# Charge and shape at the surface of a carboxypeptidase-like regulatory domain

A helical binder faces a mixed chemical problem on the carboxypeptidase-like regulatory domain-containing protein of Aeoliella straminimaris. Charged side chains, exposed backbone and nonpolar groups lie close together, and covering one can deprive its neighbour of water. The structures and binding effects described here were all computed, not measured.

Target sequence: MNRPGFSRLAFSMAAALLLSGCSTSDPMAVVTGVVTVGTTPVGPCSVQFHPVGGGRPIATTTEGEGSYQIALPPGTYNVVVRPSVHLPEGWKEGDPVPDPPVAVPKDYTQATTTKLQVKVEQPQDFTKDLQM

Starting binder, a 93-residue minibinder: SLEELEKKVDDLAQEIVERIKEKGASKEELEKIKKLIKEWARGLPPEIGKQVIVMANQTDSALELLWDLQIVFDMVGRTERALNLLKKIEKVV

Co-folded model of the target and the binder:
């Protein structure tokens, strides 16, 4: 049985927003790629797409090898990466939080400082790798 | 109650975001909202609540914390709270 987790909730929220708001004519691009620090994939992590000029952020997660997929309407997005941690079974508040396998530089964890950007000019699927 | 905690979180978040443009959030105010968020999160389903607690502990920027809170409100079905908070965040960024 697939257990719902934070990443599935974030993905479902993004999918529900984009798909349920569309007739077959509403334009979206499915953007795929890999998130890395240098050449090292970052996963799992939360990836948030913040529209430039305002609007609701759209979020997804990466898989263990850093891959992500998200449907985005046309626009320019500042991309925030937040490391996810696997909390061990029985974890309680106050217990140590495991370090993520790959550290994400702090500037990329904030919408106001991130240098990652994705531009969706057409509702046409494309690949965009996100290197930090 | 969980509803009372949620309202306290939302009210304080609204107050903080209105001040960020002029003064930023004080360290005391940031710690206050983190504490309230964690109290509220303890009443959520454990998988969600634990991640919210970790998020609150790891986020050092009031603005980033409030953006994450907006996403959490939306995720737990409080879409009106999420939208209202987002609108205020947009005025200060």
């Amino acid at each position: 049985m697939n257990r719902p987790g934070f990443s599935r909730l974030a993905f479902s929220m993004a999918a529900a927003l984009l798909l349920s708001g569309c007739s077959t004519s509403d334009p979206m691009a499915v953007v795929t790629g890999v998130v890395t620090v240098g050449t090292t994939p970052v996963g799992p992590c939360s990836v948030q797409f913040h529209p430039v000029g305002g609007g609701r952020p759209i979020a997804t997660t990466t898989e263990g090898e850093g891959s992500y997929q998200i449907a985005l309407p046309p626009g320019t997005y500042n991309v925030v990466v937040r490391p996810s941690v696997h909390l061990p079974e029985g974890w309680k508040e106050g217990d140590p939080v495991p370090d993520p396998p790959v550290a994400v530089p702090k500037d990329y964890t904030q919408a106001t400082t991130t240098k990652l950007q994705v531009k969706v000019e057409q509702p046409q699927d494309f690949t965009k790798d996100l290197q930090m | 109650s969980l509803e009372e905690l949620e309202k306290k979180v939302d009210d304080l978040a609204q107050e903080i975001v209105e001040r960020i443009k002029e003064k930023g959030a004080s360290k005391e105010e940031l710690e206050k909202i983190k504490k309230l968020i964690k109290e509220w999160a303890r009443g959520l389903p454990p998988e969600i609540g634990k991640q919210v607690i970790v998020m609150a502990n790891q986020t050092d920027s009031a603005l980033e914390l409030l953006w994450d809170l907006q996403i959490v409100f939306d995720m737990v079905g409080r879409t009106e709270r999420a939208l209202n908070l987002l609108k205020k965040i947009e005025k200060v960024v």

The binder's fourth helix lay across the target's strands and adjoining loops, while its third met the loop bearing target Trp91. Each design was compared with the parent sequence, the best found up to that point.

## Arginine 42 to tyrosine and glutamate 64 to leucine

Binder Arg42, in the second helix, formed a salt bridge with target Glu93. Glu64, in the fourth, paired with target Arg82, touched Gln110 and hydrogen-bonded to the Ala111 backbone. The variant's affinity was estimated to be far lower than the parent's. It could not be placed reliably, perhaps because both salt bridges were forfeited.

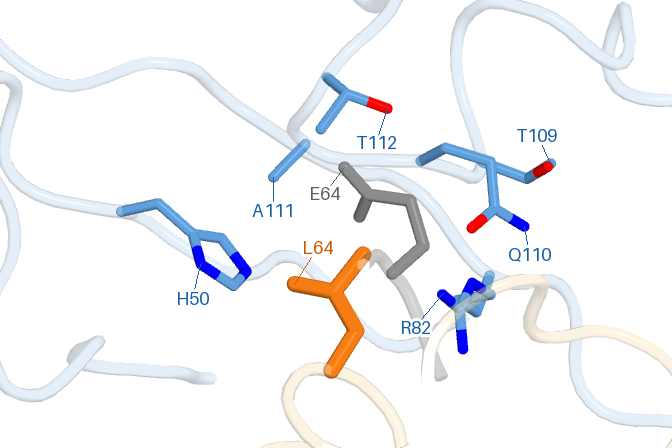
Glutamate 64 to leucine near target Arg82, Gln110 and Ala111, with the old side chain gray, the new orange and target residues blue. Here and below, any dashes link polar atoms that lie close in one sampled model; the text counts only contacts that most of the models share.

## Glutamine 51 to serine

Gln51, in the binder's third helix, grazed target Val85 and Leu87. Carrying serine, the binder was probably weaker. Its placement became uncertain; serine may have been too short to reach this loop.

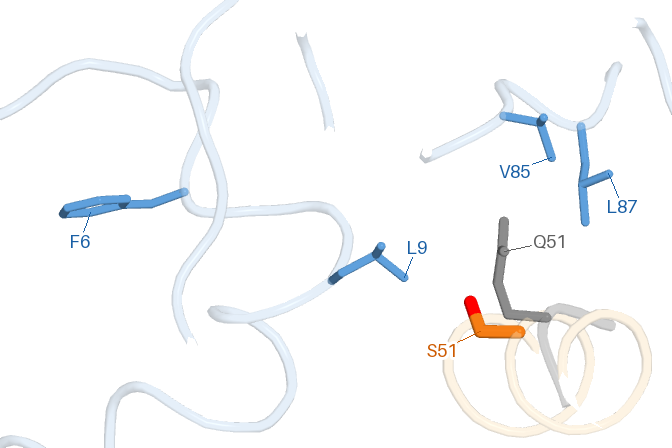
Glutamine 51 to serine, with target Val85 and Leu87.

## Serine 61 to leucine

Ser61, in a binder loop, had no lasting target contact. With leucine introduced, binding was predicted to weaken. Leucine found no partner either. Binder Gln70 and Ile71 gained contacts, but the fifth helix lost those with target Gly54, Arg56 and Pro57, suggesting an indirect cost.

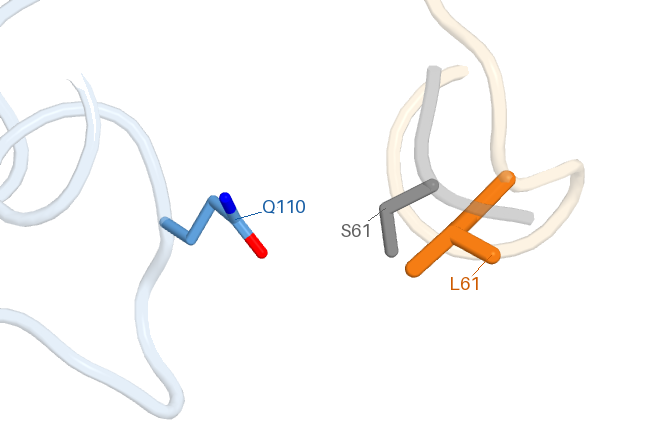
Serine 61 to leucine, with target Gln110.

## Aspartate 60 to tyrosine and glutamate 64 to aspartate

Binder loop residue Asp60 brushed target Lys106, while Glu64 paired with Arg82. The computed consequence was poorer binding. The binder shifted and Tyr60 lay against target Lys106 and Gln110, but Asp64 only skimmed Arg82 and Gln110. Keeping the charge had not kept the salt bridge, although neither substitution could be blamed separately.

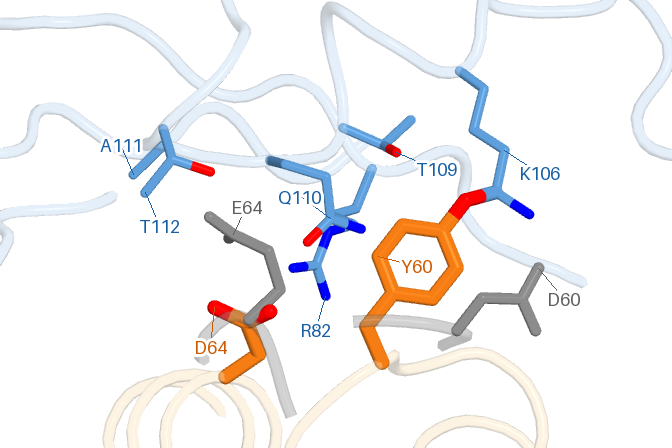
Aspartate 60 to tyrosine and glutamate 64 to aspartate, with target Arg82, Lys106 and Gln110.

## Glutamine 51 to serine and aspartate 74 to isoleucine

Binder Gln51 lightly touched target Val85 and Leu87; Asp74, in the fourth helix, formed a salt bridge with target Arg56. Estimated affinity fell far below the parent's, and no reliable arrangement emerged. Ser51 alone had cost less, suggesting a further penalty for offering arginine a hydrocarbon in place of a carboxylate.

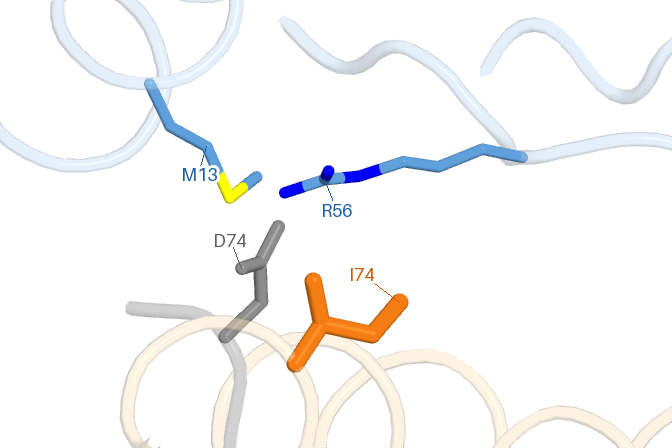
Aspartate 74 to isoleucine, overlaid on the parent's pose, with target Arg56.

## Threonine 59 to tyrosine and glutamine 70 to arginine

Binder loop residue Thr59 grazed target Arg82, and Gln70, in the fourth helix, grazed Arg56 and Pro57. With both substitutions, the binder was probably weaker. Its position was unresolved, leaving repulsion from Arg56 and crowding by tyrosine as conjectures.

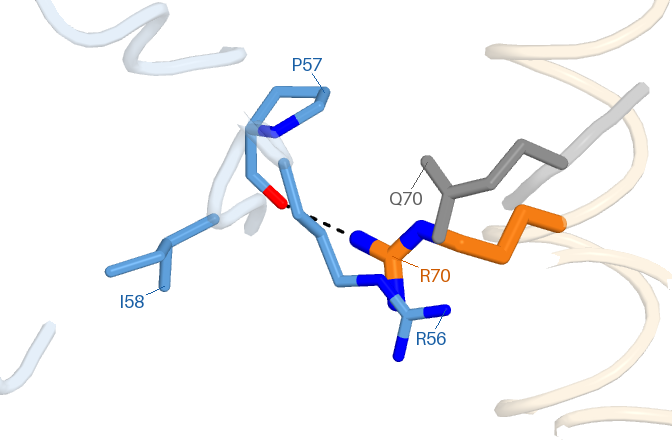
Glutamine 70 to arginine, with target Arg56 and Pro57.

## Glutamate 64 to threonine

Binder Glu64 engaged target Arg82, Gln110 and the Ala111 backbone. With threonine introduced, binding was predicted to improve greatly, and this became the parent sequence. Thr64 only brushed target Arg82, Thr109 and Gln110, but binder Gln58 gained a hydrogen bond to the target's Pro83 backbone, and binder Leu83 met Arg56. The local contacts did not explain the gain; the binder may have settled better overall.

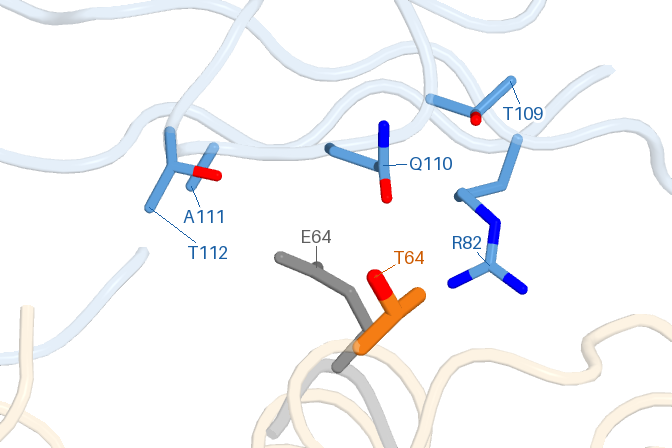
Glutamate 64 to threonine, with target Arg82, Thr109 and Gln110.

## Leucine 86 to glutamate

Leu86, in the binder's fifth helix, covered target Gly55, Arg56 and Pro57. The modelled consequence was much poorer binding. Glu86 touched Gly55 and hydrogen-bonded to its backbone, but left Arg56 and Pro57, and binder Leu83 also lost Arg56. Nonpolar cover apparently mattered more than the added bond.

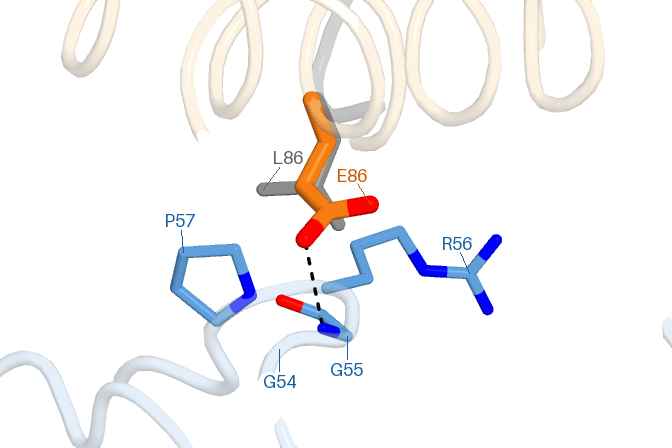
Leucine 86 to glutamate, with the parent overlaid on the new pose, beside target Gly55, Arg56 and Pro57.

## Methionine 75 to tyrosine

Met75, in the binder's fourth helix, made no persistent target contact. The variant's affinity was estimated to be higher, and it became the parent sequence. Tyr75 merely grazed target Thr61, but the binder shifted: Trp67 met target Pro57, Gln70 met Arg56 and Ile71 met Ala59. Better seating of this helix plausibly outweighed the contacts lost by binder Gln58, Leu83 and Leu86.

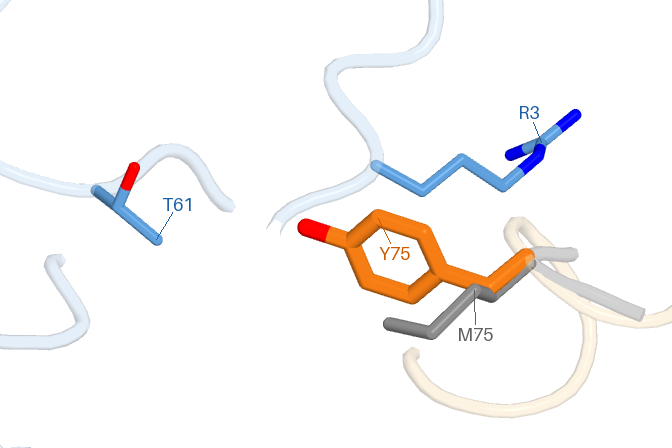
Methionine 75 to tyrosine, with the parent overlaid on the new pose, beside target Thr61.

## Arginine 42 to lysine and tyrosine 75 to phenylalanine

Binder Arg42 paired with target Glu93, and Tyr75 brushed Thr61. Carrying both substitutions, the binder was probably much weaker. Neither new residue held a contact. The binder shifted, its Lys38 took over Glu93, and its Gln70 left target Arg56. Losing the guanidinium group, the hydroxyl or both could have been responsible.

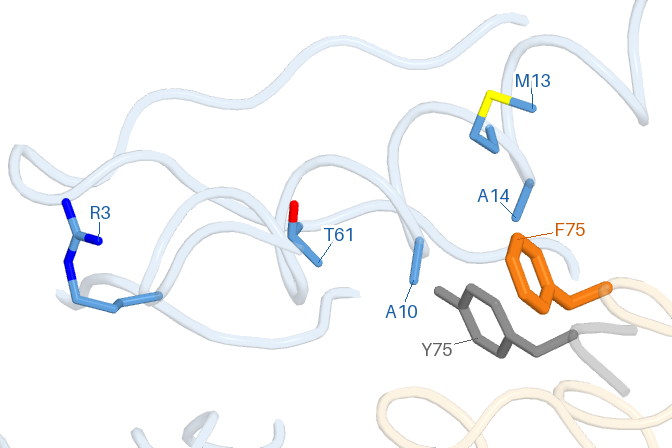
Tyrosine 75 to phenylalanine, with target Thr61.

## Aspartate 10 to lysine and threonine 64 to isoleucine

Asp10, in the binder's first helix, lightly touched target Arg56, and Thr64 skimmed Arg82 and Gln110. With the pair introduced, binding was predicted to weaken sharply. Lys10 held no contact, and Ile64 rested against Gln110. A positive charge near Arg56 or a hydrocarbon in polar surroundings might each have been costly.

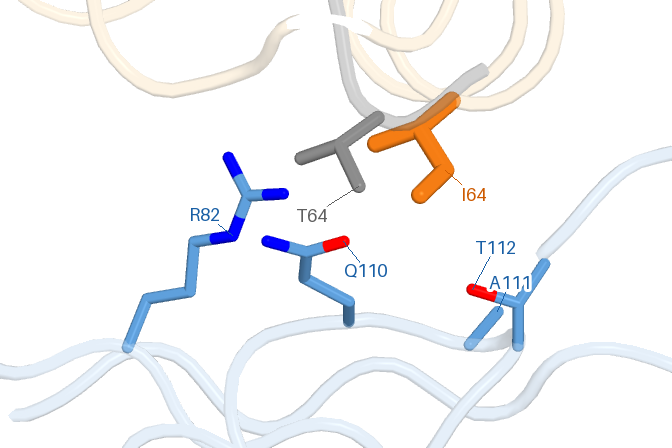
Threonine 64 to isoleucine, with target Arg82 and Gln110.

## Aspartate 74 to histidine

Binder Asp74 formed the salt bridge with target Arg56. The computed consequence was far poorer binding. His74 only grazed that arginine, the binder shifted, and its Trp67 left target Ala111. As with isoleucine, the missing negative charge was the likely cause.

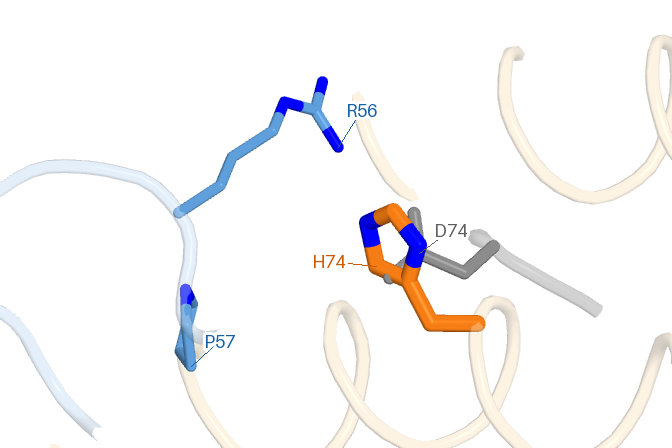
Aspartate 74 to histidine, with target Arg56 and Pro57.

## Threonine 64 to glutamate and threonine 79 to aspartate

Binder Thr64 brushed target Arg82 and Gln110, while Thr79, in a loop, had no stable contact. Estimated affinity was higher, and this design became the parent sequence. Glu64 regained the Arg82 salt bridge and Ala111 backbone bond and lay against Gln110 and Ala111; Asp79 found no partner. Since removing glutamate had helped earlier, its value may have depended on the helix's new seating, or Asp79 may have acted indirectly.

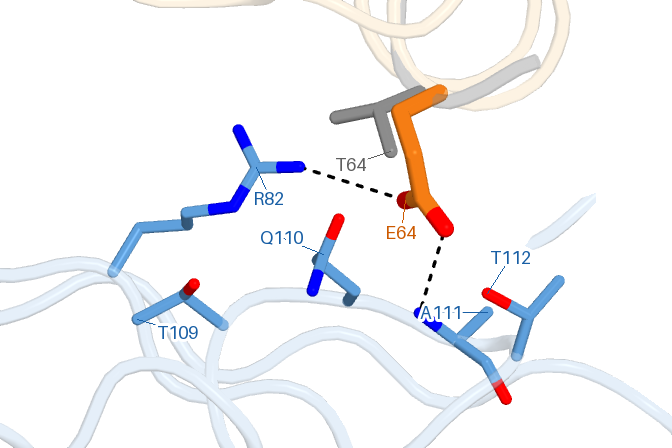
Threonine 64 to glutamate, with target Arg82, Gln110 and Ala111.

## Glutamate 64 to glutamine

Binder Glu64 again bridged to target Arg82 and bonded to Ala111. Carrying glutamine, the binder was probably about as strong as its parent, which was retained. Gln64 kept the backbone bond and added one to target Gln48, while binder Thr59 bonded to Arg82. Neutral hydrogen bonds apparently compensated for the salt bridge.

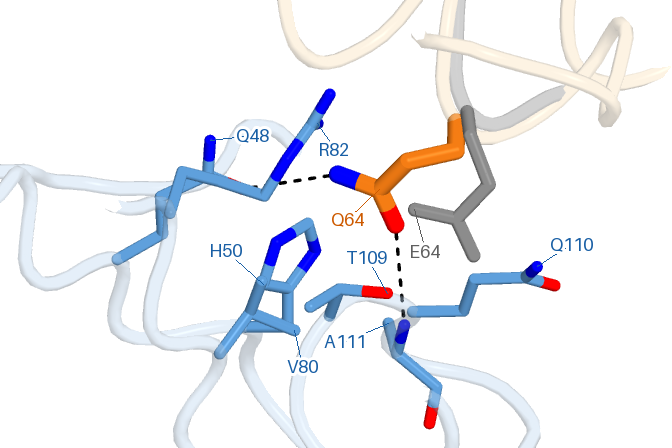
Glutamate 64 to glutamine, with target Gln48, Arg82 and Ala111.

## Aspartate 10 to asparagine and glutamine 14 to arginine

In the binder's first helix, Asp10 grazed target Arg56, and Gln14 grazed Gly55 and Arg56. With both replaced, binding was predicted to stay about the same, and the parent was kept. Asn10 still brushed Arg56 and Arg14 held no contact, suggesting that these positions were peripheral.

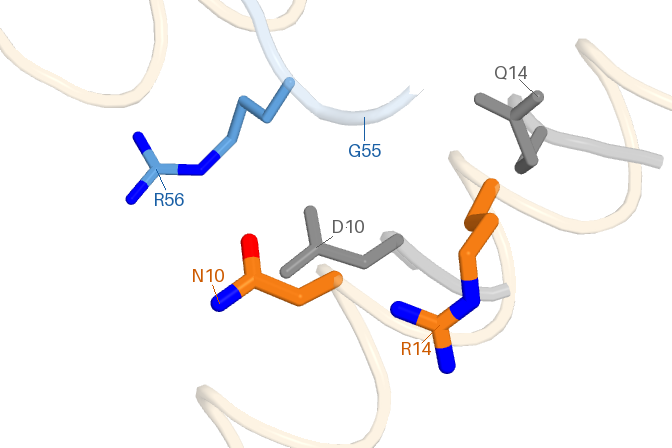
Aspartate 10 to asparagine and glutamine 14 to arginine, with target Gly55 and Arg56.

## Tryptophan 67 to lysine

Trp67, in the binder's fourth helix, spanned target His50, Pro57, Ala111 and Thr112. The modelled consequence was much poorer binding. Lys67 retained only His50, presumably because a narrow, charged chain could not cover the same surface as an indole ring.

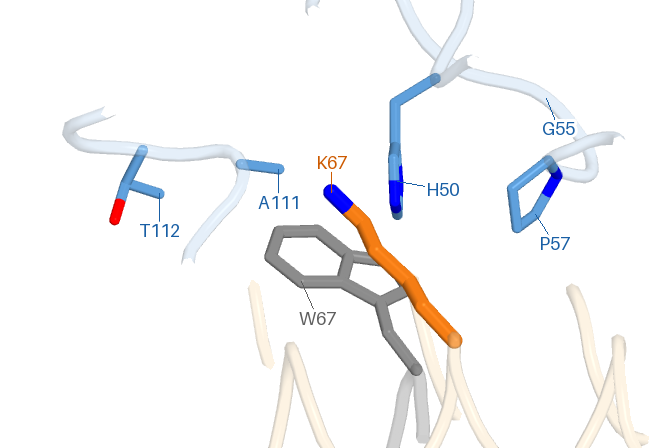
Tryptophan 67 to lysine, with target His50, Pro57, Ala111 and Thr112.

## What the target asked of a binder

The best design differed from the start only by Tyr75 and Asp79. It was predicted to bind far better, with a confidently modelled interface.

Final sequence: SLEELEKKVDDLAQEIVERIKEKGASKEELEKIKKLIKEWARGLPPEIGKQVIVMANQTDSALELLWDLQIVFDYVGRDERALNLLKKIEKVV

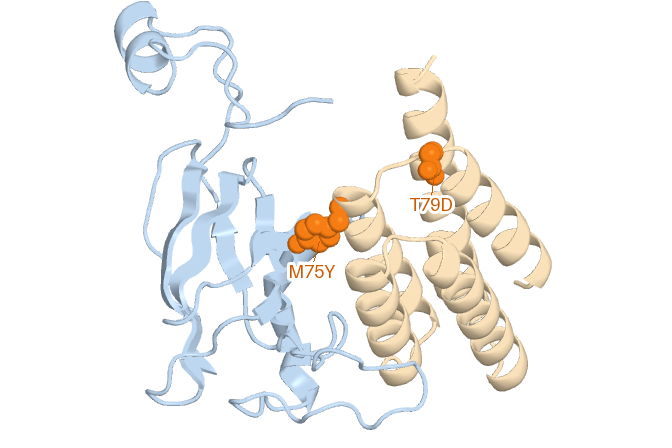
The final complex, with the target pale blue, the binder pale orange and the substituted side chains as orange spheres.

The predictions favored a broad aromatic at binder position 67, a carboxylate at 74 facing target Arg56, and nonpolar bulk at 86. Tyrosine at 75 seemed to help indirectly, and glutamine at 51, which finally bonded to the target's Val85 backbone, outperformed serine. Position 64 accepted glutamate, glutamine or threonine depending on context; aspartate and hydrophobic residues fared poorly there, though only alongside other substitutions.

Binder Arg42 remained paired with target Glu93, and both designs replacing it lost ground. Several contacts were never varied: binder Asp68 with target Gln48 and Arg82, Ile71 with Gln48, Pro57 and Ala59, and Lys50, Ile53 and Val54 with the Trp91 loop. The predictions argued most clearly against putting charge at 67 or 86, removing it from 74, or placing leucine at 61.